Swaps in a minibinder against a Paraburkholderia ethanolamine utilization protein

Target, an ethanolamine utilization protein from Paraburkholderia: MEGAAVDVRFDSTHLFLDMSDGRAVSFPLDWFPVLQAATAAEREHLAISMDHQQLVWPEIDEDVNVPALLSFQSENAARSCDSPEGDFPASPPST

Starting binder: MKLLKIILIIISIILIVTIIAKLNKGYEPEVRMAEKEDKNGRPYLQVAIYLIDKNGEKKLLMVMRFPLDEKEEGYEMFYNRKMVEELLN

The predicted pose of the binder on its target:
């Protein structure tokens, strides 16, 4: 089975999605302005769906679809290699 | 009816969590409920269950979402992996 999301961690510039296979996938916090503005407690109050496909932060109304986010990152990574000065596309999809 | 089923599910889960939390680690459960709308404007009931430790620190255990539209069935359940593992050892 491909890796499933099991936890989320943050630093000052990135969100890290910990996968069940031991990988950590990083995303710029600029993609998540609600999470960027949230308190440490609000970020810590995270729940993951039974199928490991959805992340929710109930206090800040932030929902993240993991497959959509990973697909979105792959497209942006390809664009970043070709055009490093490009802006981020629209917000990552959420459910 | 659908609302009765939702209430019974909520009460059952809260009871189970309360028993386990008090017997296992002495946590106190706190439940928060809110009516919210999804991206399509359809209402759902969100139920968040927190555990409060002996220091008064609140930690999220799980979230449930129950669609309120009669045409929608089922419910969604989300959990905090660390807290579930902590609760069950």
């Amino acid at each position: 089975m491909e890796g499933a999301a099991v936890d989320v961690r943050f630093d000052s510039t990135h969100l890290f999605l910990d996968m069940s296979d031991g990988r950590a996938v990083s995303f710029p916090l600029d993609w998540f302005p609600v999470l960027q503005a949230a308190t440490a407690a609000e970020r810590e109050h995270l729940a993951i769906s039974m199928d490991h496909q959805q992340l929710v932060w109930p206090e800040i109304d932030e929902d993240v679809n993991v497959p959509a986010l990973l697909s979105f990152q792959s497209e942006n990574a390809a664009r970043s290699c070709d055009s490093p000065e490009g802006d981020f596309p629209a917000s990552p999809p959420s459910t | 009816m659908k609302l009765l089923k939702i209430i019974l599910i909520i009460i059952s889960i809260i009871l189970i969590v309360t028993i386990i939390a008090k017997l296992n680690k002495g946590y106190e459960p706190e439940v928060r409920m809110a009516e919210k709308e999804d991206k399509n404007g359809r209402p759902y009931l969100q139920v968040a269950i927190y555990l409060i430790d002996k220091n008064g620190e609140k930690k999220l255990l799980m979230v449930m979402r129950f669609p309120l539209d009669e045409k929608e069935e089922g419910y969604e359940m989300f959990y905090n992996r660390k807290m579930v593992e902590e609760l069950l050892n």

All structures and binding changes described here were predicted by computation, and none was observed in an experiment.

Mutant 1. Bearing K58S and L60I, the binder was predicted to bind about as strongly as the starting design. Ser58 kept the backbone hydrogen bond to target His45 and added another to that residue. Ile60 still packed against target His45 and Pro58 but lost Leu46 and Ala47. Elsewhere, binder Arg32 gained a salt bridge to target Glu59, while binder Asn80 and Arg81 lost their contacts. Gains and losses may have cancelled, and neither swap was kept.

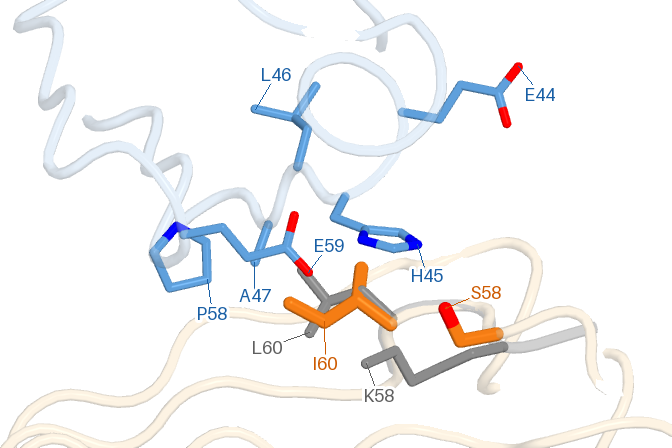
L60I and K58S near target His45, Leu46, Ala47 and Pro58, with old side chains in gray, new ones in orange and target residues in blue. Here and below, any dashes link polar atoms that lie close in one sampled model; the text counts only contacts that most of the models share.

Mutant 2. For L60I with F78Y, predicted affinity showed no real departure from the starting design. Tyr78, on the binder's fourth strand, covered the same target residues as phenylalanine (Ala47, Ile48, Ser49 and Val56), suggesting room for a hydroxyl on the ring. Ile60 again made reduced contact, and binder Tyr79 and Asn80 lost hydrogen bonds to target His52 and the Leu46 backbone, respectively, at no evident cost. The starting design stayed.

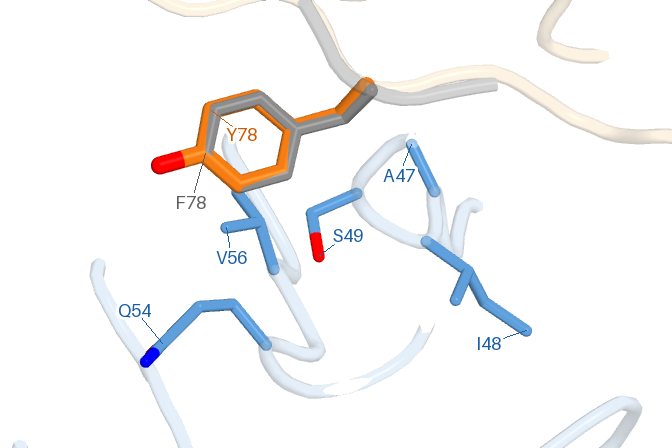
F78Y beside target Ala47, Ile48, Ser49 and Val56.

Mutant 3. The Y50F, R65Y variant roughly kept its predicted affinity. Phe50 still lay against target His45 and Glu59 but lacked the hydroxyl to hydrogen-bond with Glu59. Tyr65 gave up arginine's salt bridge to target Asp63 and only grazed Val56 and Pro58, while binder Phe78 picked up target Gln54. Neither polar link seemed essential here, and the swaps were set aside.

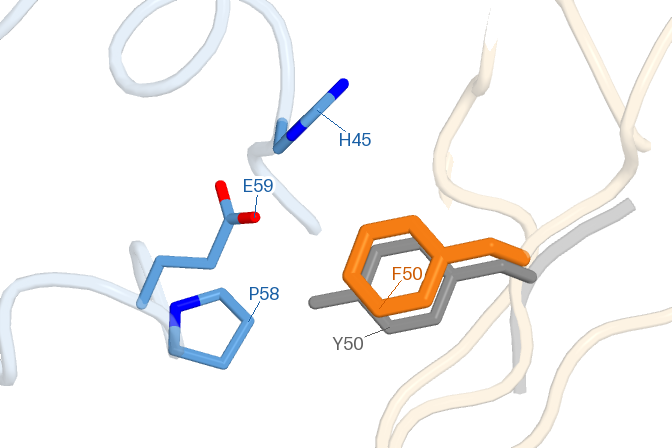
Y50F beside target His45, Pro58 and Glu59.

Mutant 4. Introduced into the starting design, M77N and R81L produced a predicted gain in binding. Leu81, in the binder's second helix, packed on target Val6 as arginine had, and a nonpolar side chain plausibly suited that valine better. Asn77 lost the backbone pairing with target Met50 and only brushed Ile48, Ser49 and Met50. The contacts did not show which swap helped. Both were carried forward in what became the best design so far.

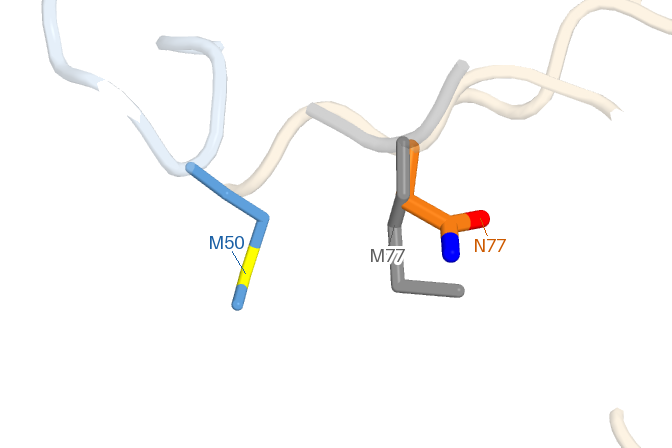
M77N next to target Met50.

Mutant 5. With K58L and K59H made, binding was predicted to be better again. On the binder's third strand, Leu58 retained the backbone hydrogen bond to target His45, and His59 skimmed that histidine as lysine had. Binder Arg32 gained a salt bridge to target Glu59, and binder Val63 gained packing on target Ala47. With the direct contacts unchanged, the benefit may have been indirect. Both swaps were kept.

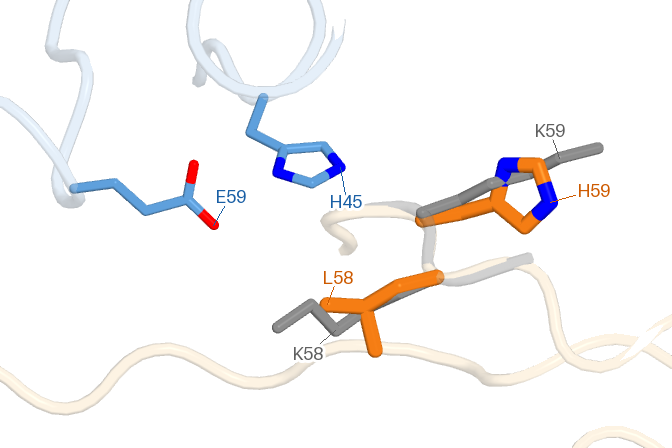
K58L and K59H near target His45 and Glu59.

Mutant 6. R32E, K36M and L81S together came out worse in predicted binding than the best design so far. The first two removed the binder's salt bridges to target Glu59 and Asp61, although Met36 still rested against Asp61. The small, polar Ser81 scarcely reached target Val6. Poorer charge matching and lost nonpolar packing could each have contributed, and the mutant was dropped.

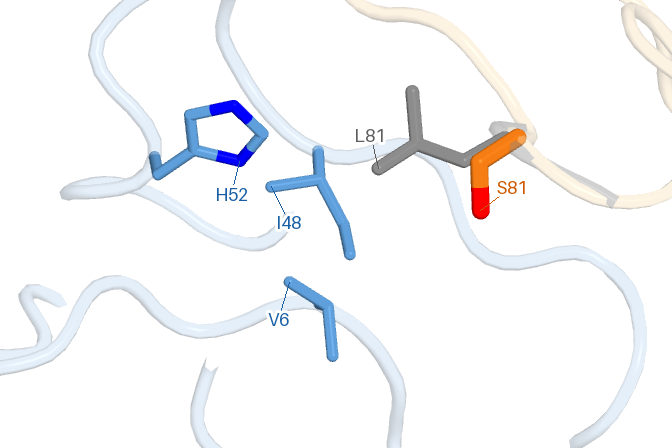
L81S near target Val6, Ile48 and His52.

Mutant 7. Bearing R65Y, F78L and Y79V, the binder was predicted to bind far less strongly. Tyr65 kept target Val56 but lost the Asp63 salt bridge, a loss tolerated in mutant 3. Leu78 touched all of phenylalanine's partners plus target Gln54, and Val79 kept the backbone pairing with target Ile48 and the packing on Met50. Smaller side chains may have covered this strand less fully than the two rings, though the contacts hardly showed it. None was kept.

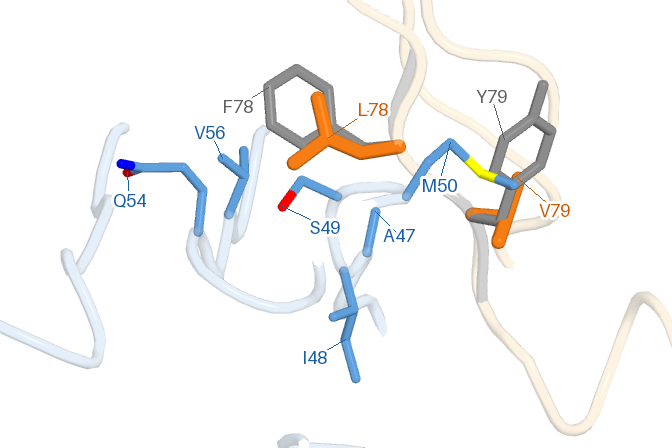
F78L and Y79V along target Ala47, Ile48, Ser49, Met50 and Val56.

Mutant 8. For R32K with L58Y, predicted affinity stayed level with the best design so far. Lys32 did not sustain the salt bridge to target Glu59, suggesting that this bridge was dispensable. Tyr58 held the same hydrogen bond to target His45, as expected of a bond made through the backbone. The swaps were not adopted.

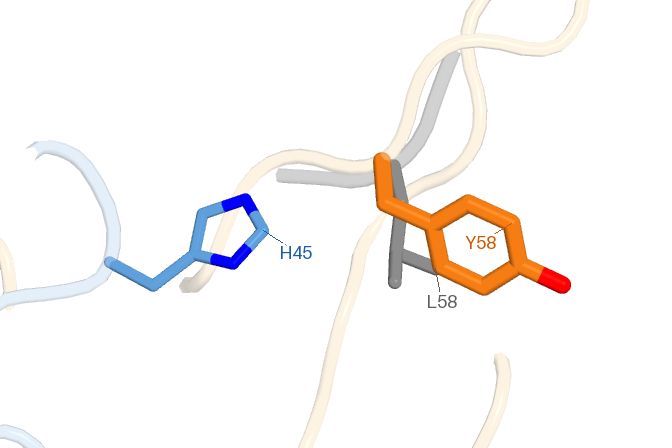
L58Y next to target His45.

Mutant 9. The I11T, L23K, E85K variant gained predicted affinity. Positions 11 and 23 lay in the binder's first helix and position 85 in its second, and none touched the target steadily before or after, so contacts could not explain the result. Effects on the fold, or added positive charge toward an acidic target, were possibilities. All three swaps joined the best design so far.

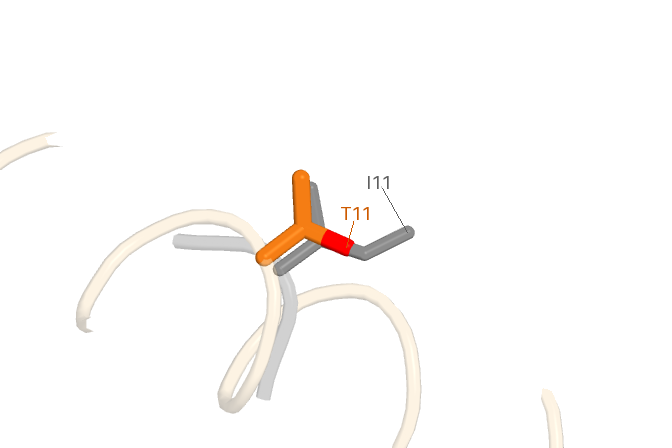
I11T, with no target residue close enough to be drawn.

Mutant 10. Introduced into that design, K36R and L58I produced no net change in predicted binding. Arg36, on the binder's first strand, kept the salt bridge to target Asp61, packed against it and added a hydrogen bond to the target Pro58 backbone. Ile58 preserved the backbone bond to target His45. Either positive residue appeared to serve at position 36, and the swaps were left out.

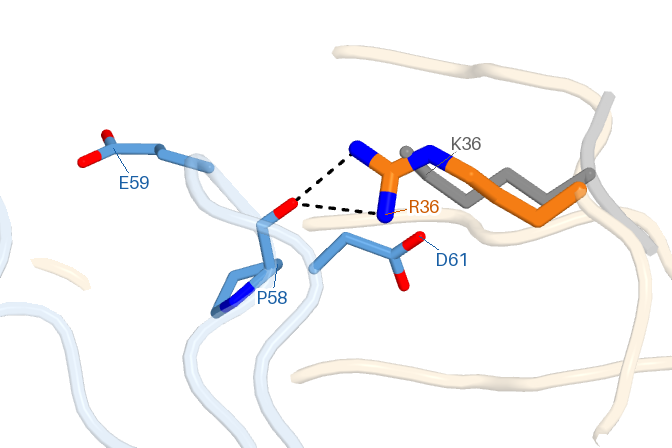
K36R near target Pro58, Glu59 and Asp61.

Mutant 11. With Y79H and N80M made, binding was predicted to be much poorer. His79 kept the backbone pairing with target Ile48 and the packing on Met50, but Met80 lost asparagine's hydrogen bond to the target Leu46 backbone and found no replacement. That bond had vanished harmlessly in mutants 1 and 2, so the smaller, more polar ring or a disturbed binder loop at position 80 may have mattered too. Both swaps were discarded.

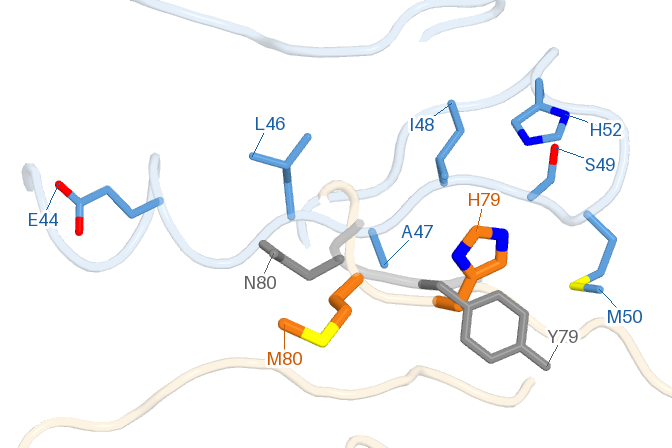
Y79H and N80M near target Leu46, Ile48, Met50 and His52.

Mutant 12. L58G, L60I and F78I together came out far worse in predicted binding. The binder could not be placed reliably on the target, so no new contacts could be read. Ile60 had been tolerated earlier, which cast more suspicion on the flexible glycine in a strand and the loss of the Phe78 ring. The best design so far stood.

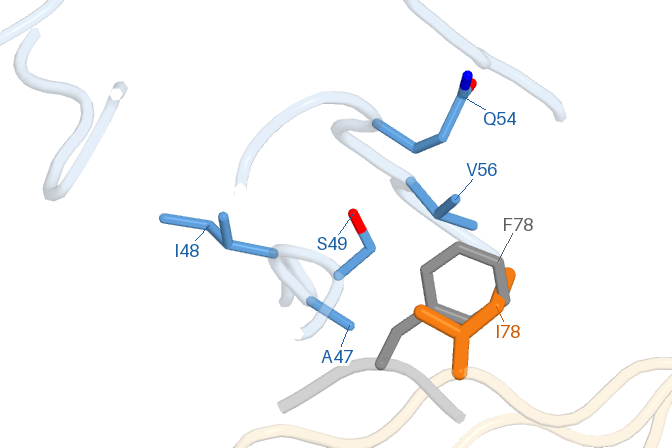
F78I with target Ala47, Ile48, Ser49 and Val56.

Mutant 13. Bearing K36L, L58M and F78I, the binder was predicted to bind much less strongly. Leu36 lost the salt bridge to target Asp61, and binder Leu81 came away from target Val6. Met58 kept its backbone bond, and Ile78 touched the same residues as phenylalanine. The missing charge, a poorer fit at position 78, or both could have been responsible. Nothing was carried forward.

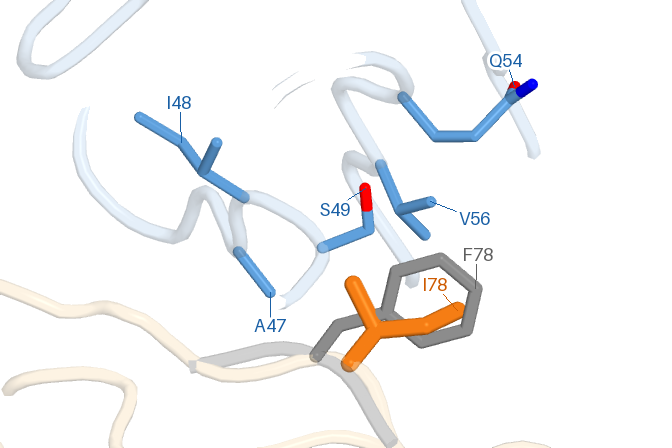
F78I against target Ala47, Ile48, Ser49 and Val56.

Mutant 14. For L60T, N77D and F78N, predicted affinity declined steeply, and the complex had no dependable arrangement. Binder Leu60 had packed on target His45, Leu46 and Pro58, and binder Phe78 on the neighbouring strand surface. Making both small and polar probably removed much of the nonpolar contact, while Asp77 added negative charge near an acidic target. The mutant was dropped.

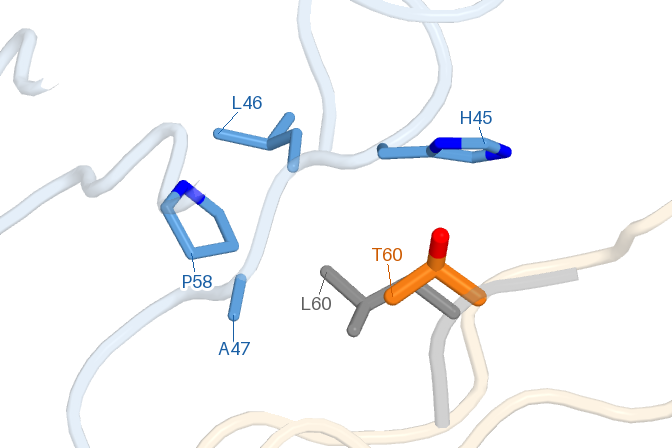
L60T near target His45, Leu46, Ala47 and Pro58, with the variant laid onto the earlier design's pose.

Mutant 15. The L60N, L81V variant lost a great deal of predicted affinity. Asn60 held only target His45, giving up Leu46 and Pro58, and the shorter Val81 only grazed target Val6, Ile48 and His52. Binder Asn80 also lost its hydrogen bond. New contacts from binder Lys36 and Ala48 to target Pro58 did not compensate. Both sites seemed to prefer leucine's nonpolar reach, and both leucines stayed.

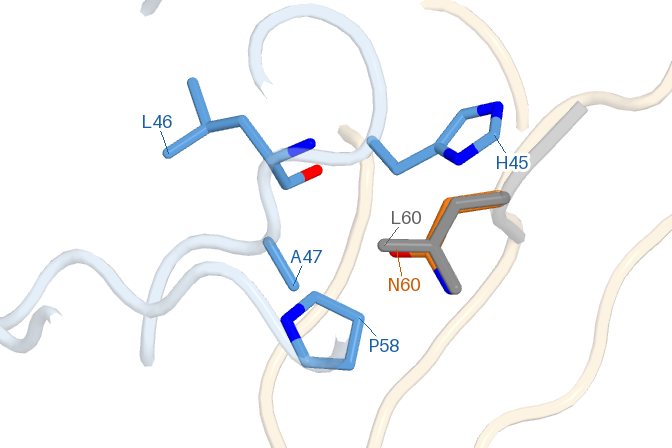
L60N beside target His45, Leu46, Ala47 and Pro58.

Mutant 16. Introduced into the best design so far, Y50F and L60Y produced a large predicted loss in binding, with no trustworthy placement of the binder. Because Y50F had been tolerated in mutant 3, Tyr60 was the likelier cause. Its ring may have been too bulky for the space leucine occupied beside target His45 and Pro58. Neither swap was kept.

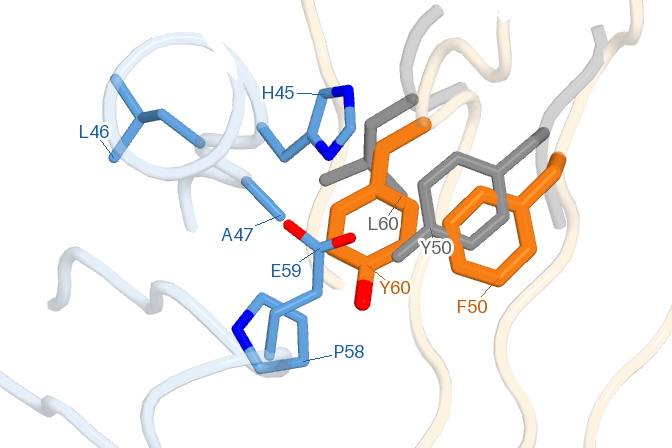
L60Y and Y50F near target His45, Leu46, Pro58 and Glu59.

Mutant 17. With Y50M, R65A and L81A made, binding was predicted to be far poorer. Met50 still packed on target Glu59 but lost the hydrogen bond to it and the contact with His45. Ala65 reached neither target Val56 nor Asp63, and Ala81 made only glancing contact around target Val6. Binder Asn77 paired its backbone with target Met50, but this apparently could not offset thinner packing at three sites. The swaps were discarded.

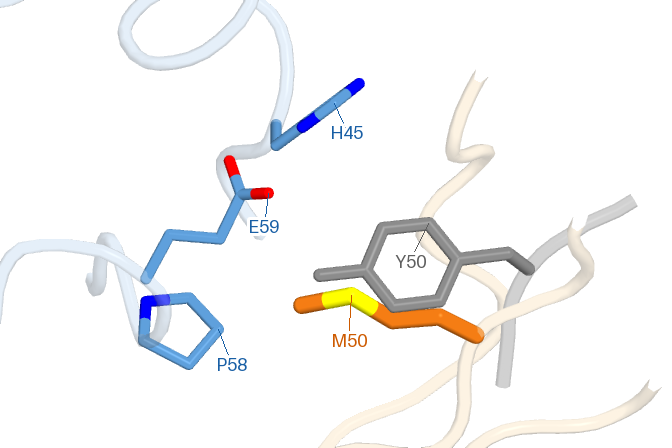
Y50M beside target His45, Pro58 and Glu59.

Mutant 18. Q46R, L58I and F78M together came out far worse in predicted binding. Arg46 kept glutamine's packing on target Pro58 and added a hydrogen bond to its backbone and a salt bridge to Asp61. Ile58, tolerated in mutant 10, kept its bond, and Met78 touched the same residues as phenylalanine. The contacts did not explain the drop, though every mutant lacking an aromatic ring at position 78 had fared badly. These swaps were also dropped.

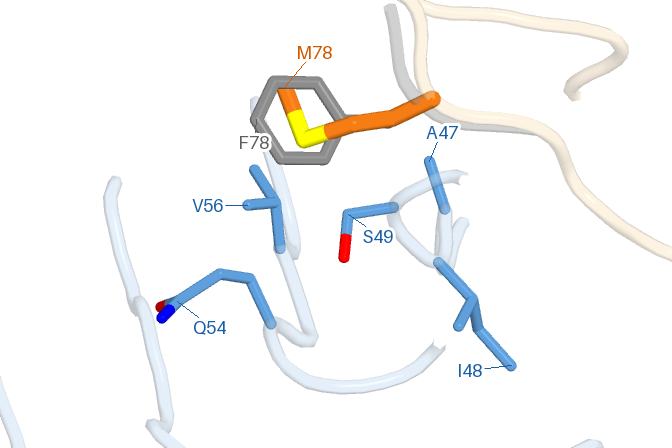
F78M against target Ala47, Ile48, Ser49 and Val56.

The best design overall was mutant 9, carrying I11T, L23K, K58L, K59H, M77N, R81L and E85K. It was predicted to bind far better than the starting design, with a confidently modelled interface.

Final binder: MKLLKIILIITSIILIVTIIAKKNKGYEPEVRMAEKEDKNGRPYLQVAIYLIDKNGELHLLMVMRFPLDEKEEGYENFYNLKMVKELLN

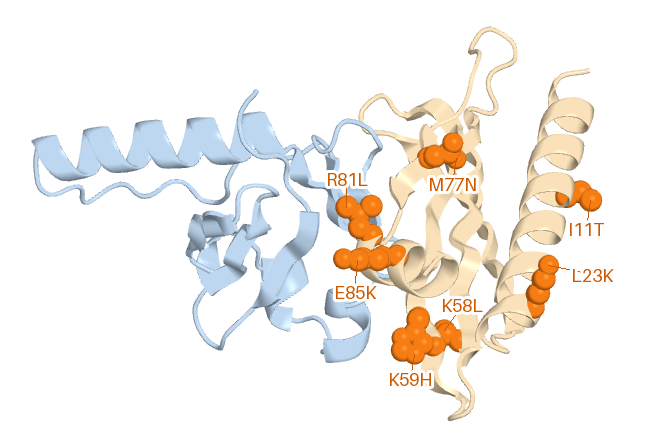
The final complex, with the target in pale blue, the binder in pale orange and side chains that differ from the start as orange spheres.

Since swaps always came in groups, preferences at single positions remained inferences. The predictions favored a binder that paired its backbone at position 79 with target Ile48 and packed closely around that strand. This meant an aromatic residue, phenylalanine or tyrosine, at binder position 78 over target Ala47 to Ser49 and Val56, with Tyr79 against target Met50 and Asn80 bonded to the target Leu46 backbone. They also favored leucine, or perhaps isoleucine, at position 60 against target His45 and Pro58, leucine at 81 against target Val6, and an aromatic ring at 50 beside target His45 and Glu59.

Around the edge, the predictions favored lysine or arginine at binder position 36 facing target Asp61. The salt bridges from binder Arg32 and Arg65 appeared more expendable, and that from Lys82 to target Asp7 went untested. Position 58 bonded through its backbone and accepted varied side chains, though glycine was suspect. The changes to avoid, by these predictions, were removing the ring at 78, placing a polar or bulky residue at 60, and shrinking the side chains at 79 or 81.